Q: How does a nanobody grip a surface where greasy helical side chains lie among charged ones, beside a glycine-rich loop that offers mostly backbone?

A: It has to cover the nonpolar patches while finding partners for the polar groups. That is the problem posed by this site on the DUF7662 domain-containing protein from Sphingobium lactosutens. All structures and binding effects here are computed, not measured.

Q: The target sequence is: MRGTEKIMAGKYEALREHLKNCKFAEFELTFAKIEMIIGGPLPKSAYTPQFWANTSDLTQPQRKAIAASGFESFLISGSKKVKFKRL

The starting nanobody, numbered sequentially rather than by an antibody scheme, is: QVQLVESGGGSVQPGGSLRLSCVVSGYTISRLSIGWFRQVPGKGLEWVSGINYFDRGTYYADSVKGRFTISQDNAKNTVYLQMNSLKPEDTAMYYCAAYDFYSSGGEPKDYWGKGTQVTVSS

What does Gly50Arg do in the binder's CDR2, where glycine grazes the target's Gly39?

A: The modelled interface deteriorates, and no reliable pose emerges. Arginine may be too bulky so near the target loop, but that remains a guess. The starting design stays as the template, the best so far, against which variants are compared.

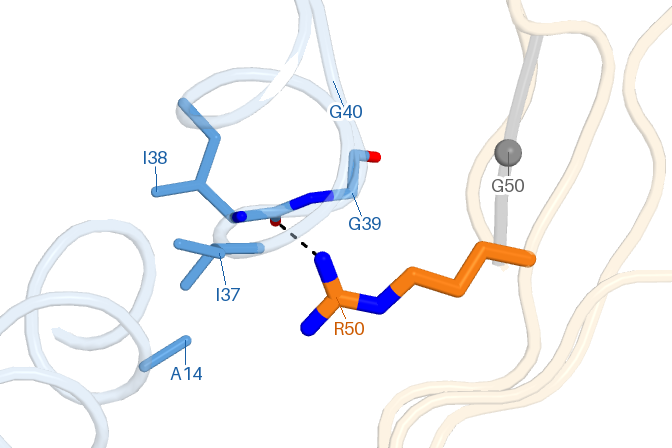
Gly50Arg near target Ile38, Gly39 and Gly40, with the old side chain gray, the new one orange and target residues blue. The close-ups each come from a single predicted structure, whose polar contacts are dashed; only those that persist from model to model count as bonds in the text.

Q: The binder's Tyr59, in CDR2, packs on target Ile7, Gly39, Gly40 and Pro41. What about Tyr59Asn?

A: It is predicted to be harmless, but is not kept. Asparagine hydrogen-bonds to the Gly39 backbone, perhaps offsetting the lost ring packing.

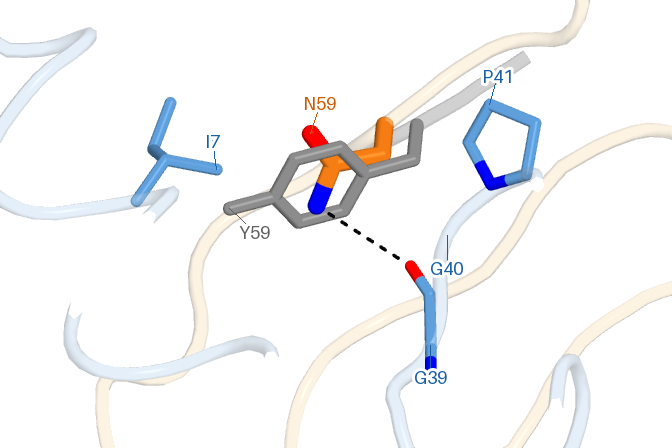
Tyr59Asn with target Ile7, Gly39, Gly40 and Pro41.

Q: And Asn52Asp, where this CDR2 asparagine hydrogen-bonds to the target's Ile38 backbone?

A: The predicted effect is neutral, so the template stands. Aspartate only brushes Ile38 and Gly39, but new contacts elsewhere, including binder Phe101 on target His18, may compensate.

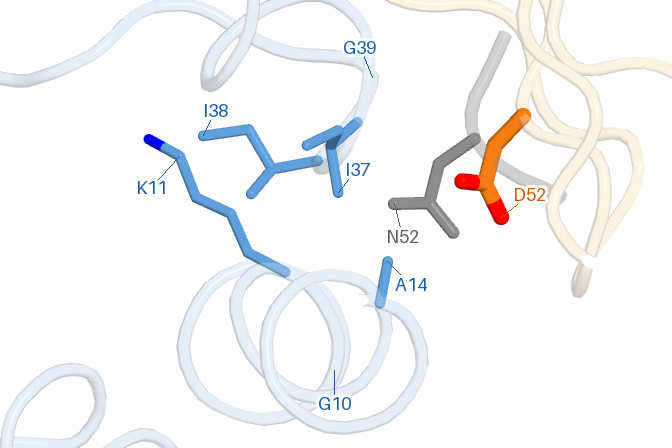
Asn52Asp near target Lys11, Ile38 and Gly39.

Q: In CDR1, Ser33 lightly touches target Met36 and Ile37. How does Ser33Thr fare?

A: The modelled interface improves, and this variant becomes the template. Threonine's own contacts stay light, extending to Ile38 and Gly39. However, the binder's Asn52 now hydrogen-bonds to the target's Lys11 backbone and packs on Ile38, while binder Phe54 reaches target Glu13. The added methyl may help seat CDR2.

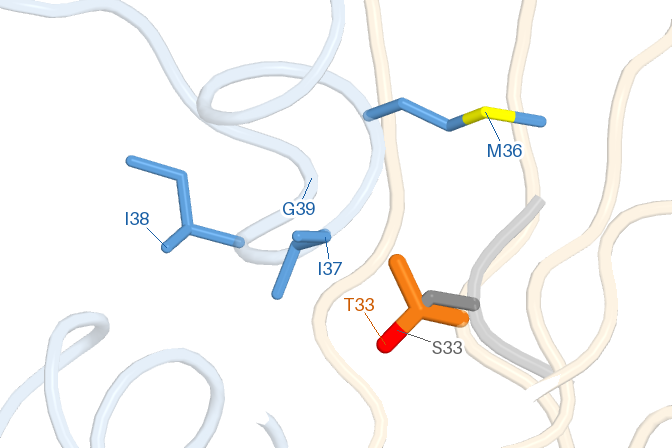
Ser33Thr with target Met36, Ile37, Ile38 and Gly39.

Q: What of Thr58Ala, at a CDR2 position with no steady target contact?

A: The modelled interface holds level, and the substitution is dropped. Alanine makes no steady contact either. A hydrogen bond from binder Asp55 to the target's Lys11 backbone disappears without evident cost.

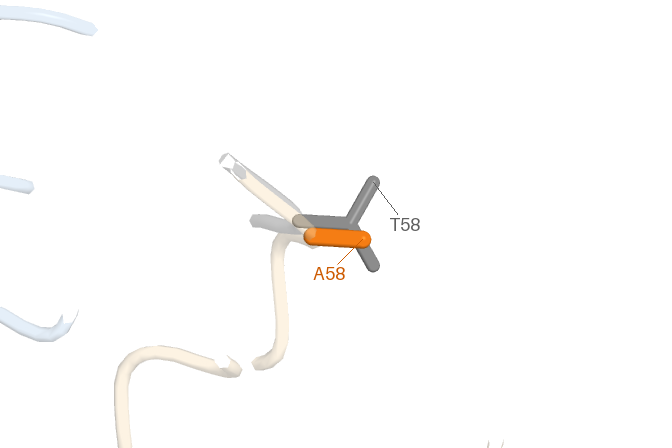
Thr58Ala, with no target residue close enough to draw.

Q: The binder's Asn52 now packs on target Lys11 and Ile38 and hydrogen-bonds to both backbones. What happens with Asn52Val?

A: This is predicted to be harmful, so asparagine stays. Valine packs only on Gly39, and binder Asp55 and Tyr59 lose contacts with target Lys11. Aspartate was tolerated on the earlier template, so the site probably prefers a polar group against its exposed backbone.

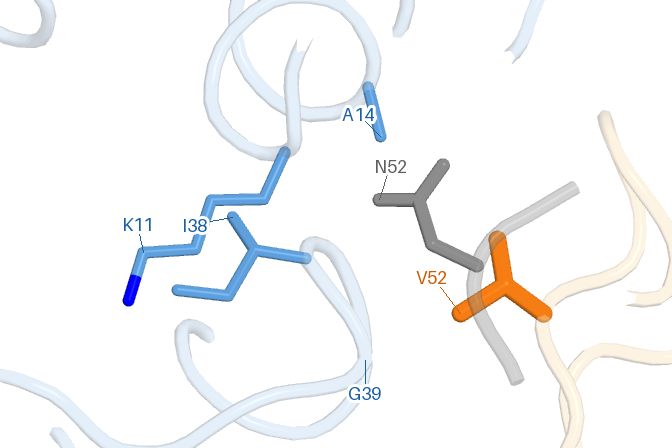
Asn52Val near target Lys11, Ile38 and Gly39.

Q: In CDR3, Pro108 rests on target His18 and Asn21. What does Pro108Lys do?

A: Its predicted effect is neutral, and it is not adopted. Lysine finds no steady partner, suggesting that the proline's packing contributes little.

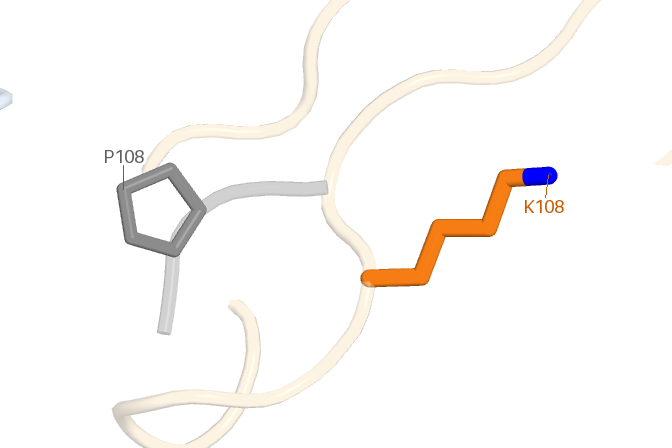
Pro108Lys, with the old binder laid onto the new pose and no target residue close enough to draw.

Q: How about Tyr59Leu, with the tyrosine now lying on target Lys11, Gly39, Gly40 and Pro41?

A: The substitution is predicted to be harmless, and the template is unchanged. Leucine packs on Ile7 and Gly40, and binder Asn52 loses its bond to Lys11. New packing of binder Tyr99 on target Lys33 may make up the difference.

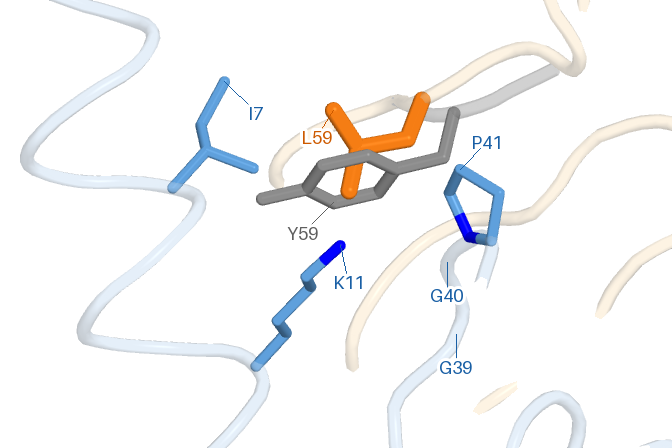
Tyr59Leu with target Ile7, Lys11, Gly39, Gly40 and Pro41.

Q: Asp100 in CDR3 has no steady contact with the target. What follows from Asp100Ser?

A: The predicted effect is positive, and Ser100 joins Thr33 in the template. Serine has no steady contact either, but binder Thr33 gains a hydrogen bond to the target's Ile37 backbone, while binder Phe101 and Pro108 release target Asn21. The benefit seems indirect, perhaps from the loop settling differently without the charge.

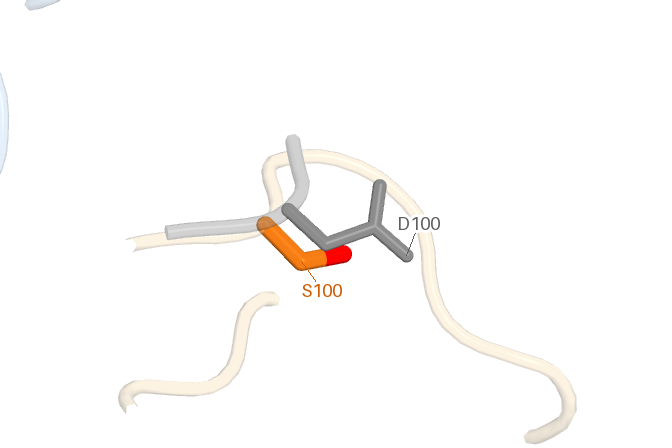
Asp100Ser, with no target residue close enough to draw.

Q: And Thr58Ala on this template, where the threonine still lies clear of the target?

A: Again the predicted effect is neutral, and threonine remains. Contacts are unchanged, as suits a side chain outside the interface.

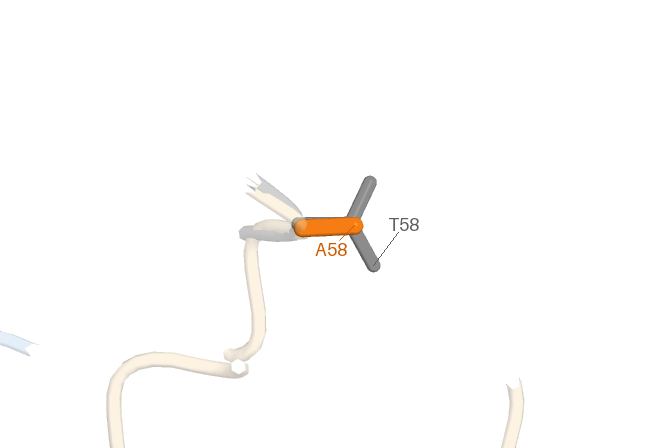
Thr58Ala on the Ser100 template, with no target residue close enough to draw.

Q: Ile51 in CDR2 just brushes target Gly39. What does Ile51Thr bring?

A: The modelled interface deteriorates, so isoleucine stays. Threonine brushes Gly39 too, but binder Thr33 loses its bond to target Ile37. This position usually faces a nanobody's core, so a smaller, polar residue may support the loops less well.

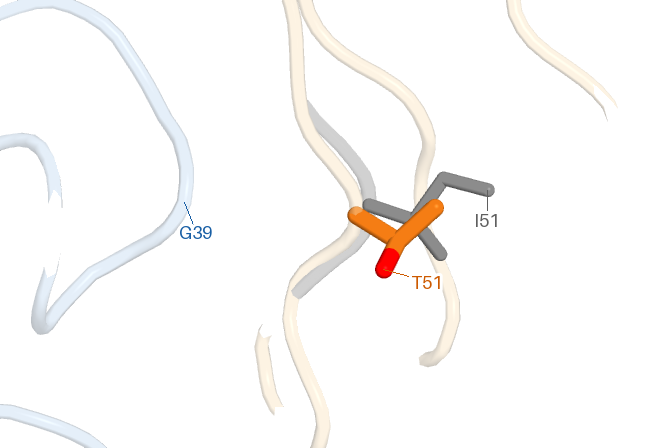
Ile51Thr beside target Gly39.

Q: What about Thr33Glu, replacing the binder residue that hydrogen-bonds to the target's Ile37 backbone?

A: It is predicted to be harmful and is discarded. Glutamate packs on Gly39 without that bond, and binder Asn52 shifts its hydrogen bond from target Lys11 to Gly10. A long carboxylate probably fits poorly here and cannot donate to a backbone carbonyl.

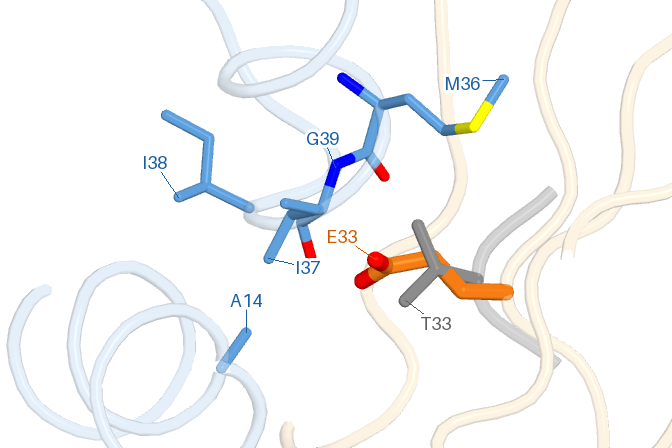
Thr33Glu with target Met36, Ile37, Ile38 and Gly39.

Q: And Thr33Asn, replacing that same partner of Ile37?

A: The predicted effect is negative, leaving threonine in place. Asparagine bonds to the backbones of both Met36 and Ile37, yet binder Asn52 loses its Lys11 bond and Ile38 packing, and binder Phe54 leaves target Glu13. Threonine's compact, branched shape apparently matters more than extra hydrogen bonding.

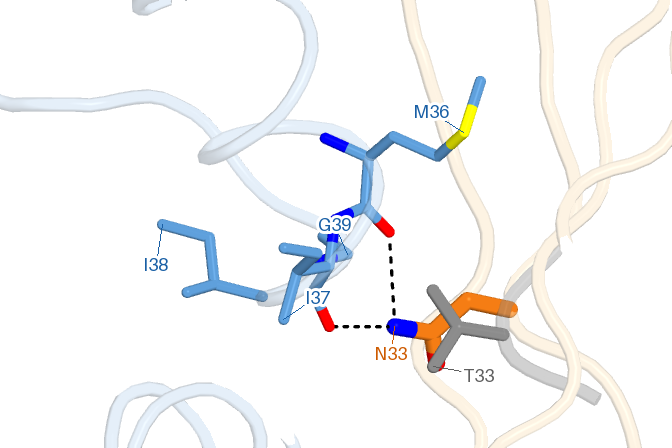
Thr33Asn with target Met36, Ile37, Ile38 and Gly39.

Q: Phe101 in CDR3 packs on target Ala14, Glu17 and Ile37. How does Phe101Ile do?

A: The modelled interface deteriorates sharply, and phenylalanine is retained. Isoleucine touches only Glu17, and binder Thr33 loses its Ile37 bond. The ring probably bridges the target's helices in a way the shorter side chain cannot.

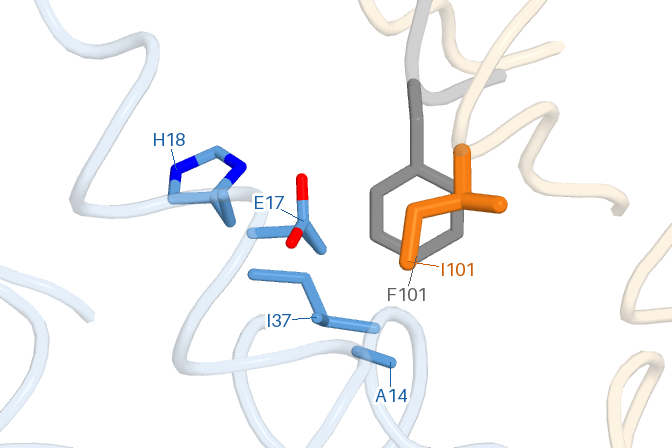
Phe101Ile with target Ala14, Glu17, His18 and Ile37.

Q: What does Tyr59Leu do with Ser100 present, the tyrosine still covering target Lys11 and Gly39 through Pro41?

A: Here it is predicted to be harmful, so tyrosine stays. Leucine packs on Ile7, Gly40 and Pro41. Binder Asn52 loses its Lys11 bond as before, but now Thr33's bond to Ile37 goes too. That added loss may explain why a previously tolerated substitution carries a cost.

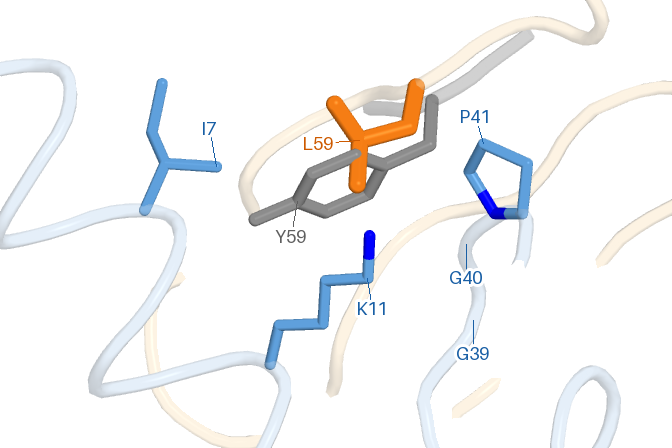
Tyr59Leu on the Ser100 template, with target Ile7, Lys11, Gly39, Gly40 and Pro41.

Q: Phe54 in CDR2 lies along target Glu13, Ala14 and Glu17. What about Phe54Leu?

A: The predicted effect is strongly negative, and the template stands. Leucine keeps Glu13 and Ala14 but misses Glu17. A flat ring likely covers this helix better, though the modest change in contacts hardly explains so large a drop.

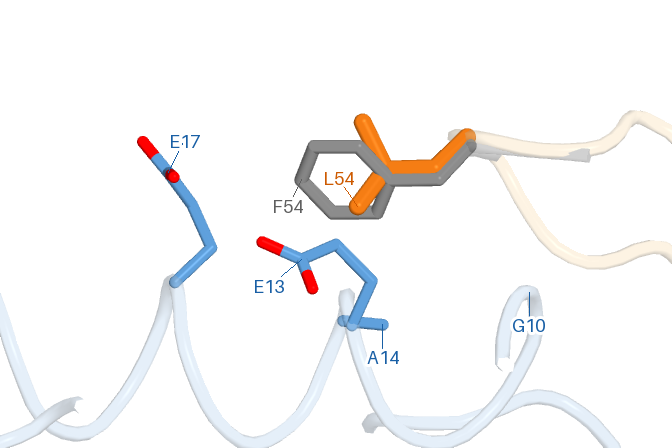
Phe54Leu with target Gly10, Glu13, Ala14 and Glu17.

Q: The binder's Pro108 now only grazes target His18. What comes of Pro108Gly?

A: It is predicted to be helpful and is carried forward. Glycine makes no steady contact, but the backbone of binder Phe101 regains a hydrogen bond to target Asn21. Since lysine brought no gain earlier, glycine's particular flexibility may be what lets CDR3 settle.

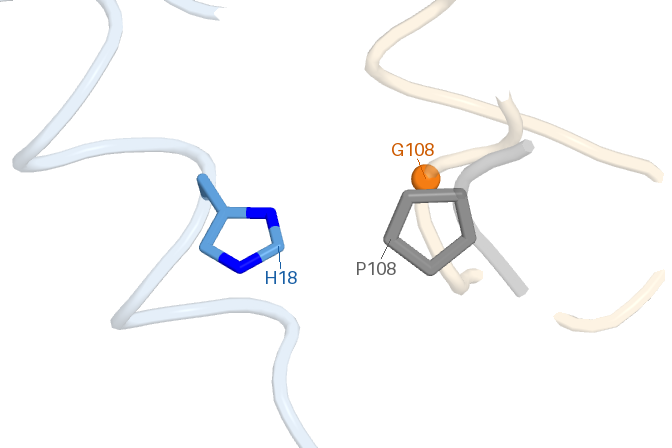
Pro108Gly near target His18.

Q: Which design is best overall?

A: The one carrying Ser33Thr/Asp100Ser/Pro108Gly. Its modelled interface improves greatly on the start, although confidence in that interface is only moderate.

Its sequence is: QVQLVESGGGSVQPGGSLRLSCVVSGYTISRLTIGWFRQVPGKGLEWVSGINYFDRGTYYADSVKGRFTISQDNAKNTVYLQMNSLKPEDTAMYYCAAYSFYSSGGEGKDYWGKGTQVTVSS

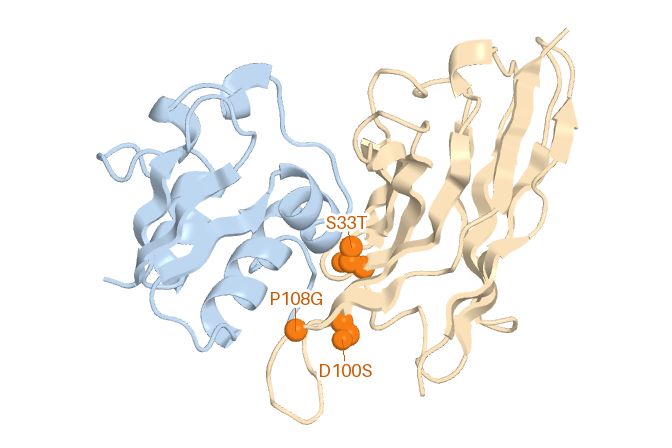
The final complex, with the target pale blue, the binder pale orange and side chains that differ from the start as orange spheres.

Q: What does this target want from a binder?

A: The predictions favor aromatic rings at binder positions 54 and 101, covering the target helix around Ala14 and Glu17, with Phe101 also reaching Ile37. They favor compact polar residues against the target's backbone, with Thr33 bonding to Ile37 and Asn52 to Lys11 and Ile38. Tyrosine suits position 59, over the Gly39 to Pro41 loop, while the small Ser100 and Gly108 seem to help indirectly.

Other modelled contacts were never varied. Binder Phe37 and Trp112 pack on target Met36, and Trp47 covers the loop. Binder Tyr99 and Tyr102 hydrogen-bond to target His18 and Glu17 respectively, and binder Asp110 forms a salt bridge with target Lys33.

In the binder, the predictions argue against arginine at 50, threonine at 51, valine at 52 and longer polar side chains at 33. Above all, they disfavor trading the ring at 54 or 101 for a branched aliphatic side chain.